# Substitutions in a nanobody designed against a MarR family protein

The starting design is a nanobody that meets its target, a MarR family protein from Planctomycetota, mainly through CDR3.

Target sequence: MSTTNKQPQLIRAFLDSIVTTFQRMRNVGEQLHEDTGISPAMRLIMRVIHEMGPMTVPQIAREKPVSRQVIQKQVKSLIDKGYIEQKANPAHNTSQLLDLTDFGRSELSAMNKRESDIFENIDLVVTEEELMKTIEVIQKVEQHLGSRDWKEFVNQIGAANSQSQNT

Starting nanobody: EVQLVESGGGLVQAGGSLRLSCAASGFTLGDNISTWYRQAPGKEREWVAAIISDTKLDYADSVKGRFTISRDNSKNTVYLQMNSLKPEDTAVYYCNVLRIGFGFGARMYWGQGTQVTVSS

All structures and binding outcomes here are computed predictions, not laboratory measurements. Residues are numbered sequentially along each chain, without an antibody numbering scheme.

The binder's CDR3 spans two helical patches of the target. At one, binder F102 lies against target R47 and E51, and binder F104 against V48, M52 and E63. At the other, binder Y37, L98 and M108 cover target M132 and I135, with M108 also touching E136 and hydrogen-bonding to Q139 through the backbone. Binder R107 rests against target Q139 and forms a salt bridge with E142.

Each candidate is compared with its parent, the best design so far. Substitutions always refer to the binder.

## 1. F102L + A106F

This CDR3 pair is predicted to destabilize binding. In the parent, F102 lies against target R47 and E51, while A106 grazes I135 and Q139. The candidate has no reliable placement on the target, so its contacts cannot be read. A phenyl ring may be too bulky at 106, but neither substitution is isolated. Both are dropped.

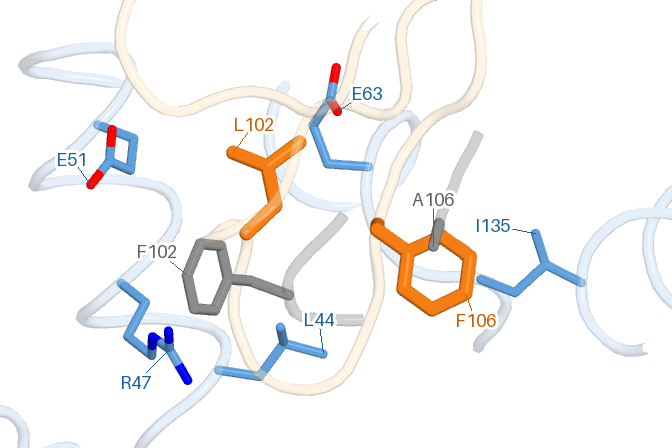
F102L + A106F near target R47, E51 and I135, with old side chains in gray, new ones in orange and target residues in blue, as in all close-ups. Each close-up shows one of several predicted models, with close polar atoms joined by dashes; some don't hold up in repeat predictions, and the text doesn't count them.

## 2. G101R + F104L

According to the prediction, G101R + F104L makes the binder better at holding the target. G101 has no stable contact, whereas R101 forms a salt bridge with target E63. L104 keeps the phenylalanine's contacts with V48, M52 and E63, so a smaller hydrophobic side chain appears sufficient. The new charge pair plausibly helps, though the credit cannot be divided. This candidate becomes the parent.

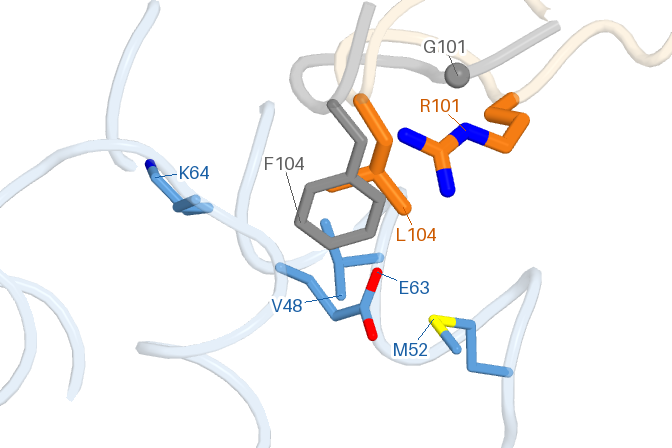
G101R + F104L with target V48, M52, E63 and K64.

## 3. G103K

Relative to the parent, the binder carrying G103K shows a predicted loss of affinity. The CDR3 glycine only brushes target L44, but lysine presses against R47, bringing positive charges together. Binder L104 also loses target V48. Repulsion and crowding probably outweigh the contacts gained between binder R45 and target E136 and between binder L98 and target M132. G103 stays.

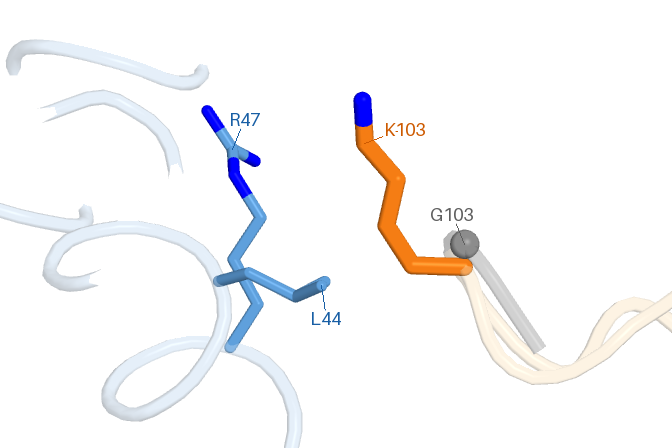
G103K with target L44 and R47.

## 4. R101P + G105I

The computed result for R101P + G105I is a likely loss of affinity. The parent's R101 pairs with target E63, and G105 lies at the fringe of E142. The candidate cannot be docked with confidence. Proline removes the charge, and both substitutions restrict the CDR3 backbone, so either could contribute. The parent is kept.

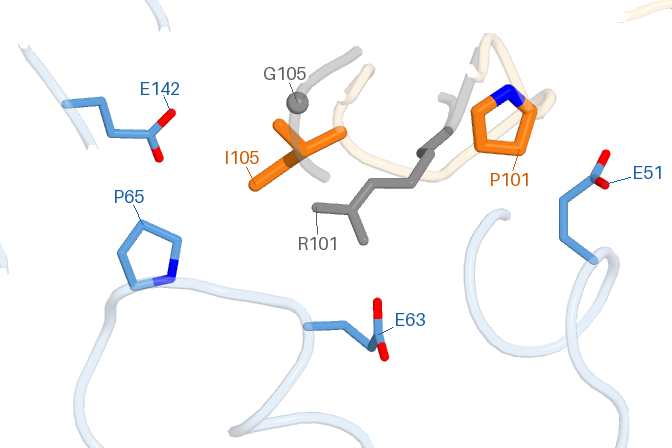
R101P + G105I with target E51, E63, P65 and E142.

## 5. A106I + R107Y

With A106I + R107Y in CDR3, modelled affinity falls. Beforehand, A106 lightly touches target I135 and Q139, and R107 forms a salt bridge with E142. Afterwards, no dependable binding arrangement emerges. As in candidate 1, position 106 is enlarged, although tyrosine also gives up a charge. Neither substitution is retained.

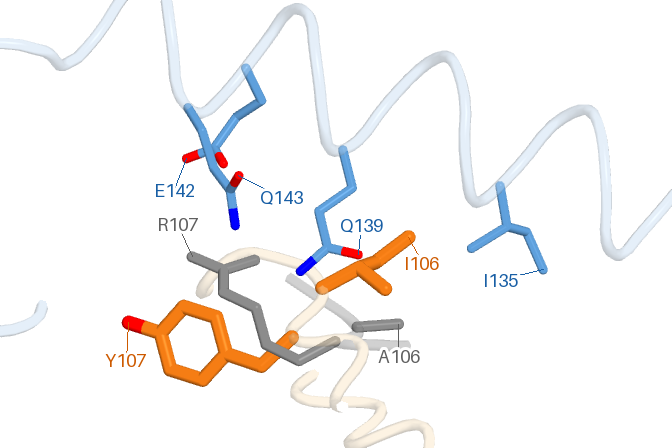
A106I + R107Y with target I135, Q139, E142 and Q143.

## 6. F102L + R107Y

With F102L + R107Y, predicted binding comes out about equal to the parent's. L102 keeps only a slight contact with target R47, while binder L104 picks up E51. Y107 stays against target Q139 and trades the E142 salt bridge for a hydrogen bond to Q143. Since this pair is tolerated, the larger residues at 106 become the likelier cause of the losses in candidates 1 and 5. The parent stands.

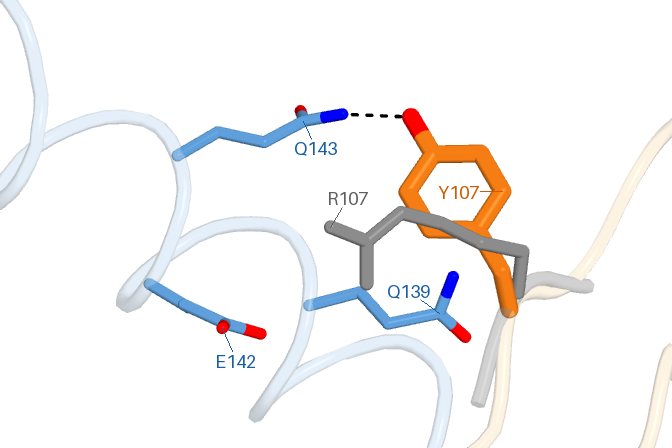
R107Y with target Q139, E142 and Q143.

## 7. G105V

G105V is predicted to be neutral for binding. Like glycine, valine only skims target E142. The R45 and L98 contacts seen in candidate 3 return without evident benefit. Tolerance of a branched side chain here suggests that proline was the greater problem in candidate 4. The valine is not carried forward.

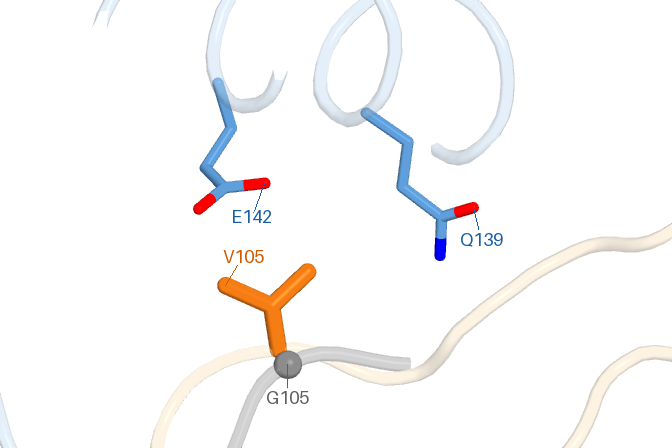
G105V with target Q139 and E142.

## 8. N96G

The prediction is that N96G makes the binder worse at holding the target. N96, at the base of CDR3, has only a marginal contact with target M132, which glycine loses. Further along, binder R107 loses its salt bridge to target E142, and binder M108 pulls away from I135 and E136, although binder A106 gains a backbone hydrogen bond to Q139. The asparagine may therefore support the loop's shape, and it is kept.

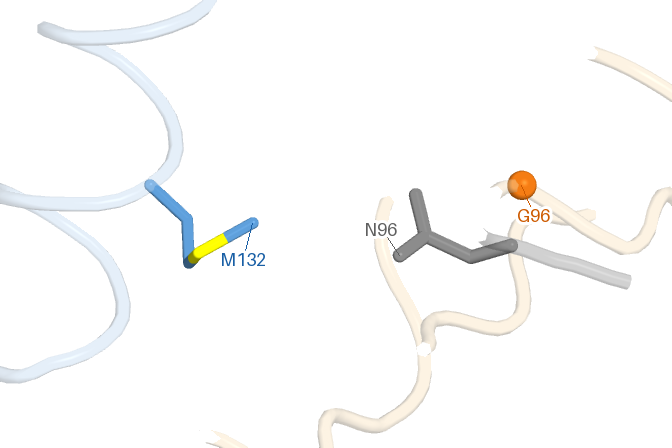
N96G with target M132.

## 9. F102D + G105T

Compared with the parent, the binder carrying F102D + G105T shows a predicted gain in affinity. Where phenylalanine simply lay against target R47 and E51, D102 keeps the R47 contact and adds a salt bridge to it, plus a backbone hydrogen bond to E51. T105 has no stable contact, so charge pairing at 102 is the more plausible explanation, though it is not isolated.

Elsewhere, binder L98 reaches target M132, and framework R45 pairs with target E136 while approaching the like-charged K133. This candidate becomes the parent, with its R101 now lying against target E51.

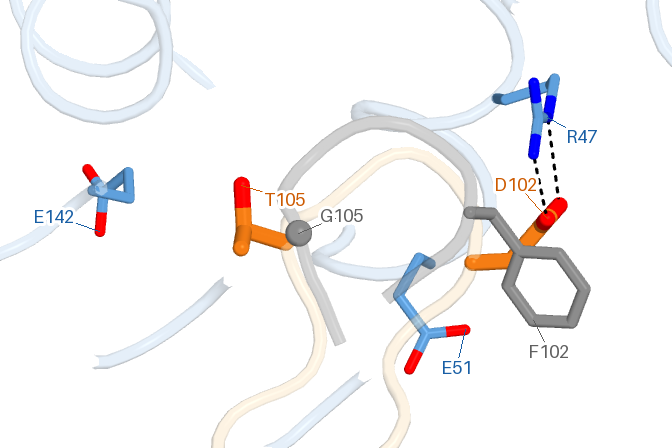
F102D + G105T with target R47, E51 and E142.

## 10. R101T + D102H

R101T + D102H probably costs affinity, judging by the prediction. The shorter T101 hardly reaches target E51. H102 gives up the salt bridge to R47 and the backbone hydrogen bond to E51, retaining only glancing contacts with both. The loop's grip on this helix appears to loosen at both positions, and the parent is kept.

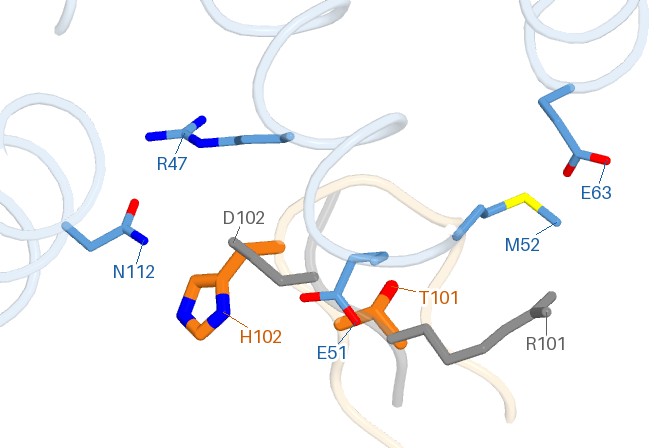
R101T + D102H with target R47, E51, M52, E63 and N112.

## 11. D102H

When D102H is made alone, modelled affinity falls. Histidine again only grazes target R47 and E51, so this substitution suffices for a loss even with R101 present. A mostly neutral ring presumably cannot replace a carboxylate beside the target's arginine. D102 stays.

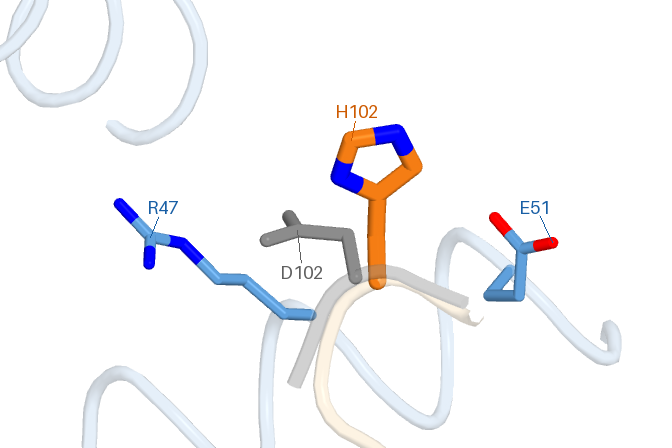
D102H with target R47 and E51.

## 12. T35V

With T35V, predicted binding comes out stronger than the parent's. This CDR1 position is only just in contact with target M132, before and after. Exchanging a hydroxyl for a methyl group may suit the hydrophobic surroundings, but the visible changes lie elsewhere. Binder W47 settles against target M132, binder A106 gains a backbone hydrogen bond to Q139, and binder D58 moves clear of the like-charged E128. D102 fits less closely against target R47 but keeps the salt bridge. This candidate becomes the parent.

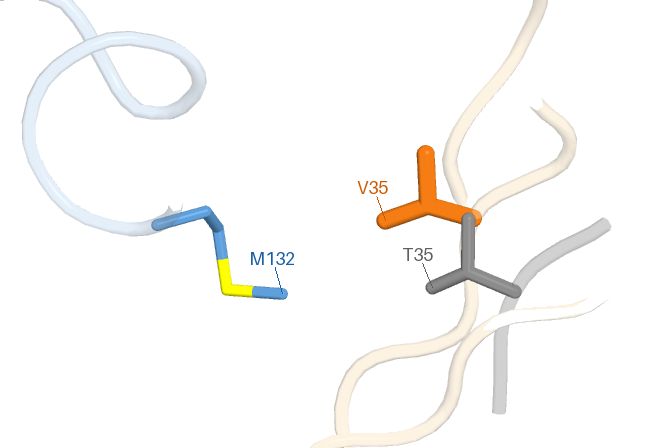
T35V with target M132.

## 13. I33L + T105G

I33L + T105G is predicted to destabilize binding. In CDR1, leucine lies against target M132 as isoleucine does. In CDR3, glycine loses the light contacts that T105 now makes with target K64 and Q139. Added loop flexibility or a subtly poorer fit at 33 could be responsible, but the contacts do not settle which. Both are dropped.

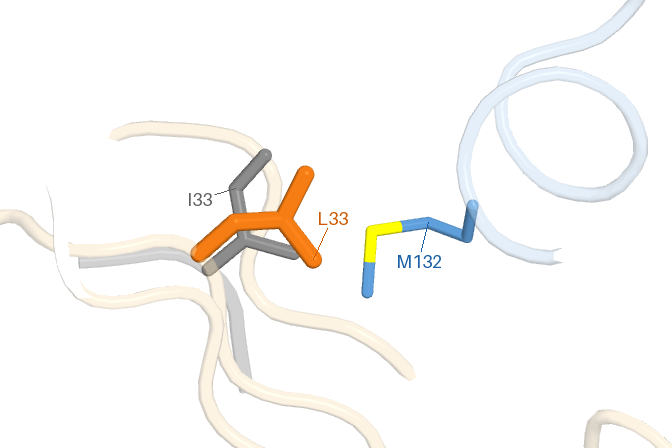
I33L with target M132.

## 14. R101Y

According to the prediction, R101Y weakens the binder's hold on the target. Tyrosine rests against target E51 just as arginine does, so the contacts alone do not explain the loss. Positive charge near the acidic E51 and E63 may matter even without a stable salt bridge, consistent with the threonine and proline candidates. R101 stays.

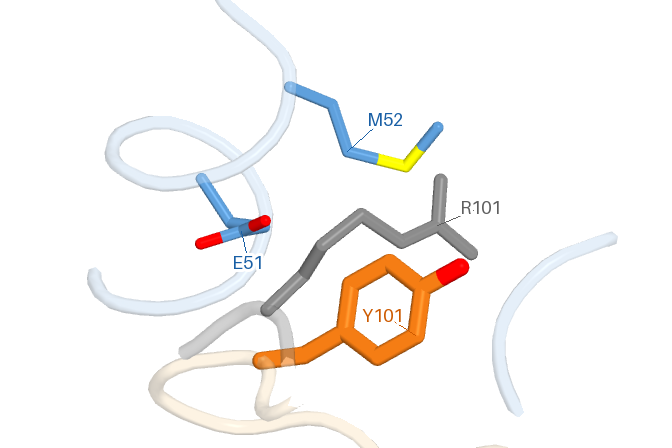
R101Y with target E51 and M52.

## 15. D54P + R99K

Against the parent, the binder carrying D54P + R99K shows a predicted loss of affinity. Neither position, 54 in CDR2 or 99 in CDR3, contacts the target steadily before or after. Yet binder R101 leaves target E51, D102 loses its salt bridge to R47, and G103 loses a backbone hydrogen bond to K64 that is present in the parent. This suggests an indirect disturbance of CDR3. Neither substitution is kept.

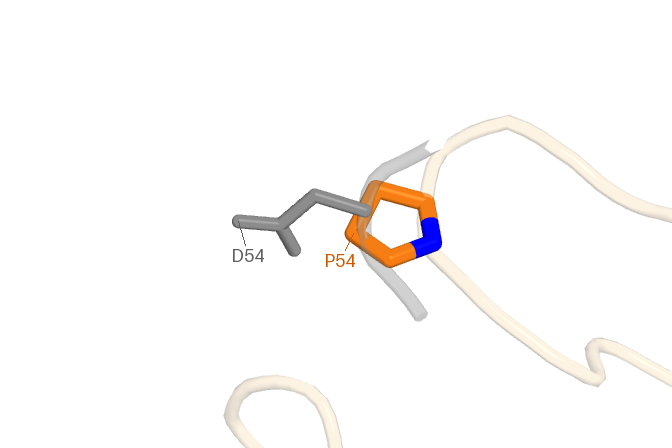
D54P, with no target residue close enough to be drawn.

## 16. D54P

D54P alone probably makes no real difference to predicted affinity. Position 54 remains out of contact, and binder D102 regains its close fit against target R47. This points to R99K, alone or together with the proline, as the cause of the previous loss. The parent is unchanged.

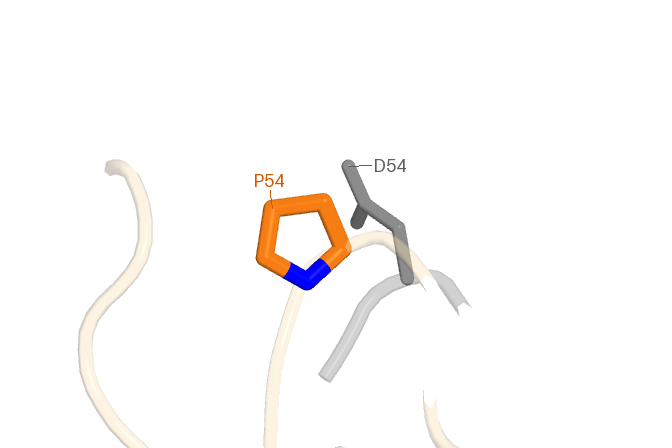
D54P, again with no target residue near enough to be shown.

## The best design

Candidate 12 is the best overall, carrying T35V + G101R + F102D + F104L + G105T. It is predicted to bind far better than the starting design, with moderate confidence in the modelled interface.

Final nanobody: EVQLVESGGGLVQAGGSLRLSCAASGFTLGDNISVWYRQAPGKEREWVAAIISDTKLDYADSVKGRFTISRDNSKNTVYLQMNSLKPEDTAVYYCNVLRIRDGLTARMYWGQGTQVTVSS

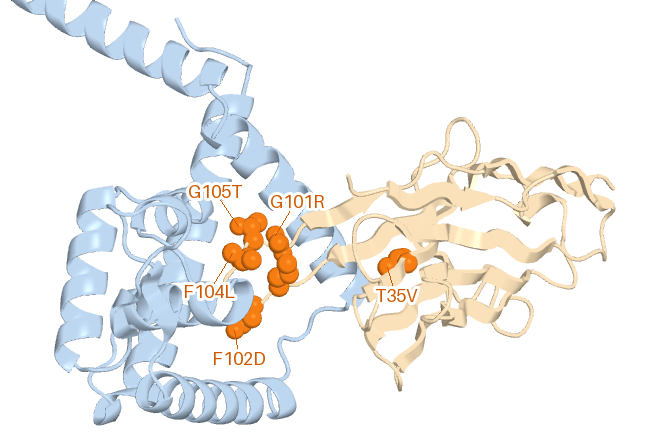
The final complex, with the target in pale blue, the binder in pale orange and side chains that differ from the start as orange spheres.

## What the target wants from a binder

Around target R47, E51 and E63, the predictions favor complementary charges: arginine at binder position 101 and aspartate at 102. They also favor glycine at 103, which makes a backbone hydrogen bond to target K64, and a hydrophobic residue such as leucine at 104, against V48 and M52.

Around target M132 and I135, they favor hydrophobic cover from binder I33, W47, L98 and M108, with valine rather than threonine at 35. Binder A106 and M108 hold target Q139 through backbone hydrogen bonds. At the margins, binder R45 pairs with target E136, and binder I52 and K56 meet E128, the lysine through a salt bridge.

The predictions argue against lysine at binder position 103, histidine at 102, tyrosine at 101 and, less directly, bulky side chains at 106. They also favor keeping binder N96 and probably R99, which hardly meet the target but appear to hold CDR3 in shape.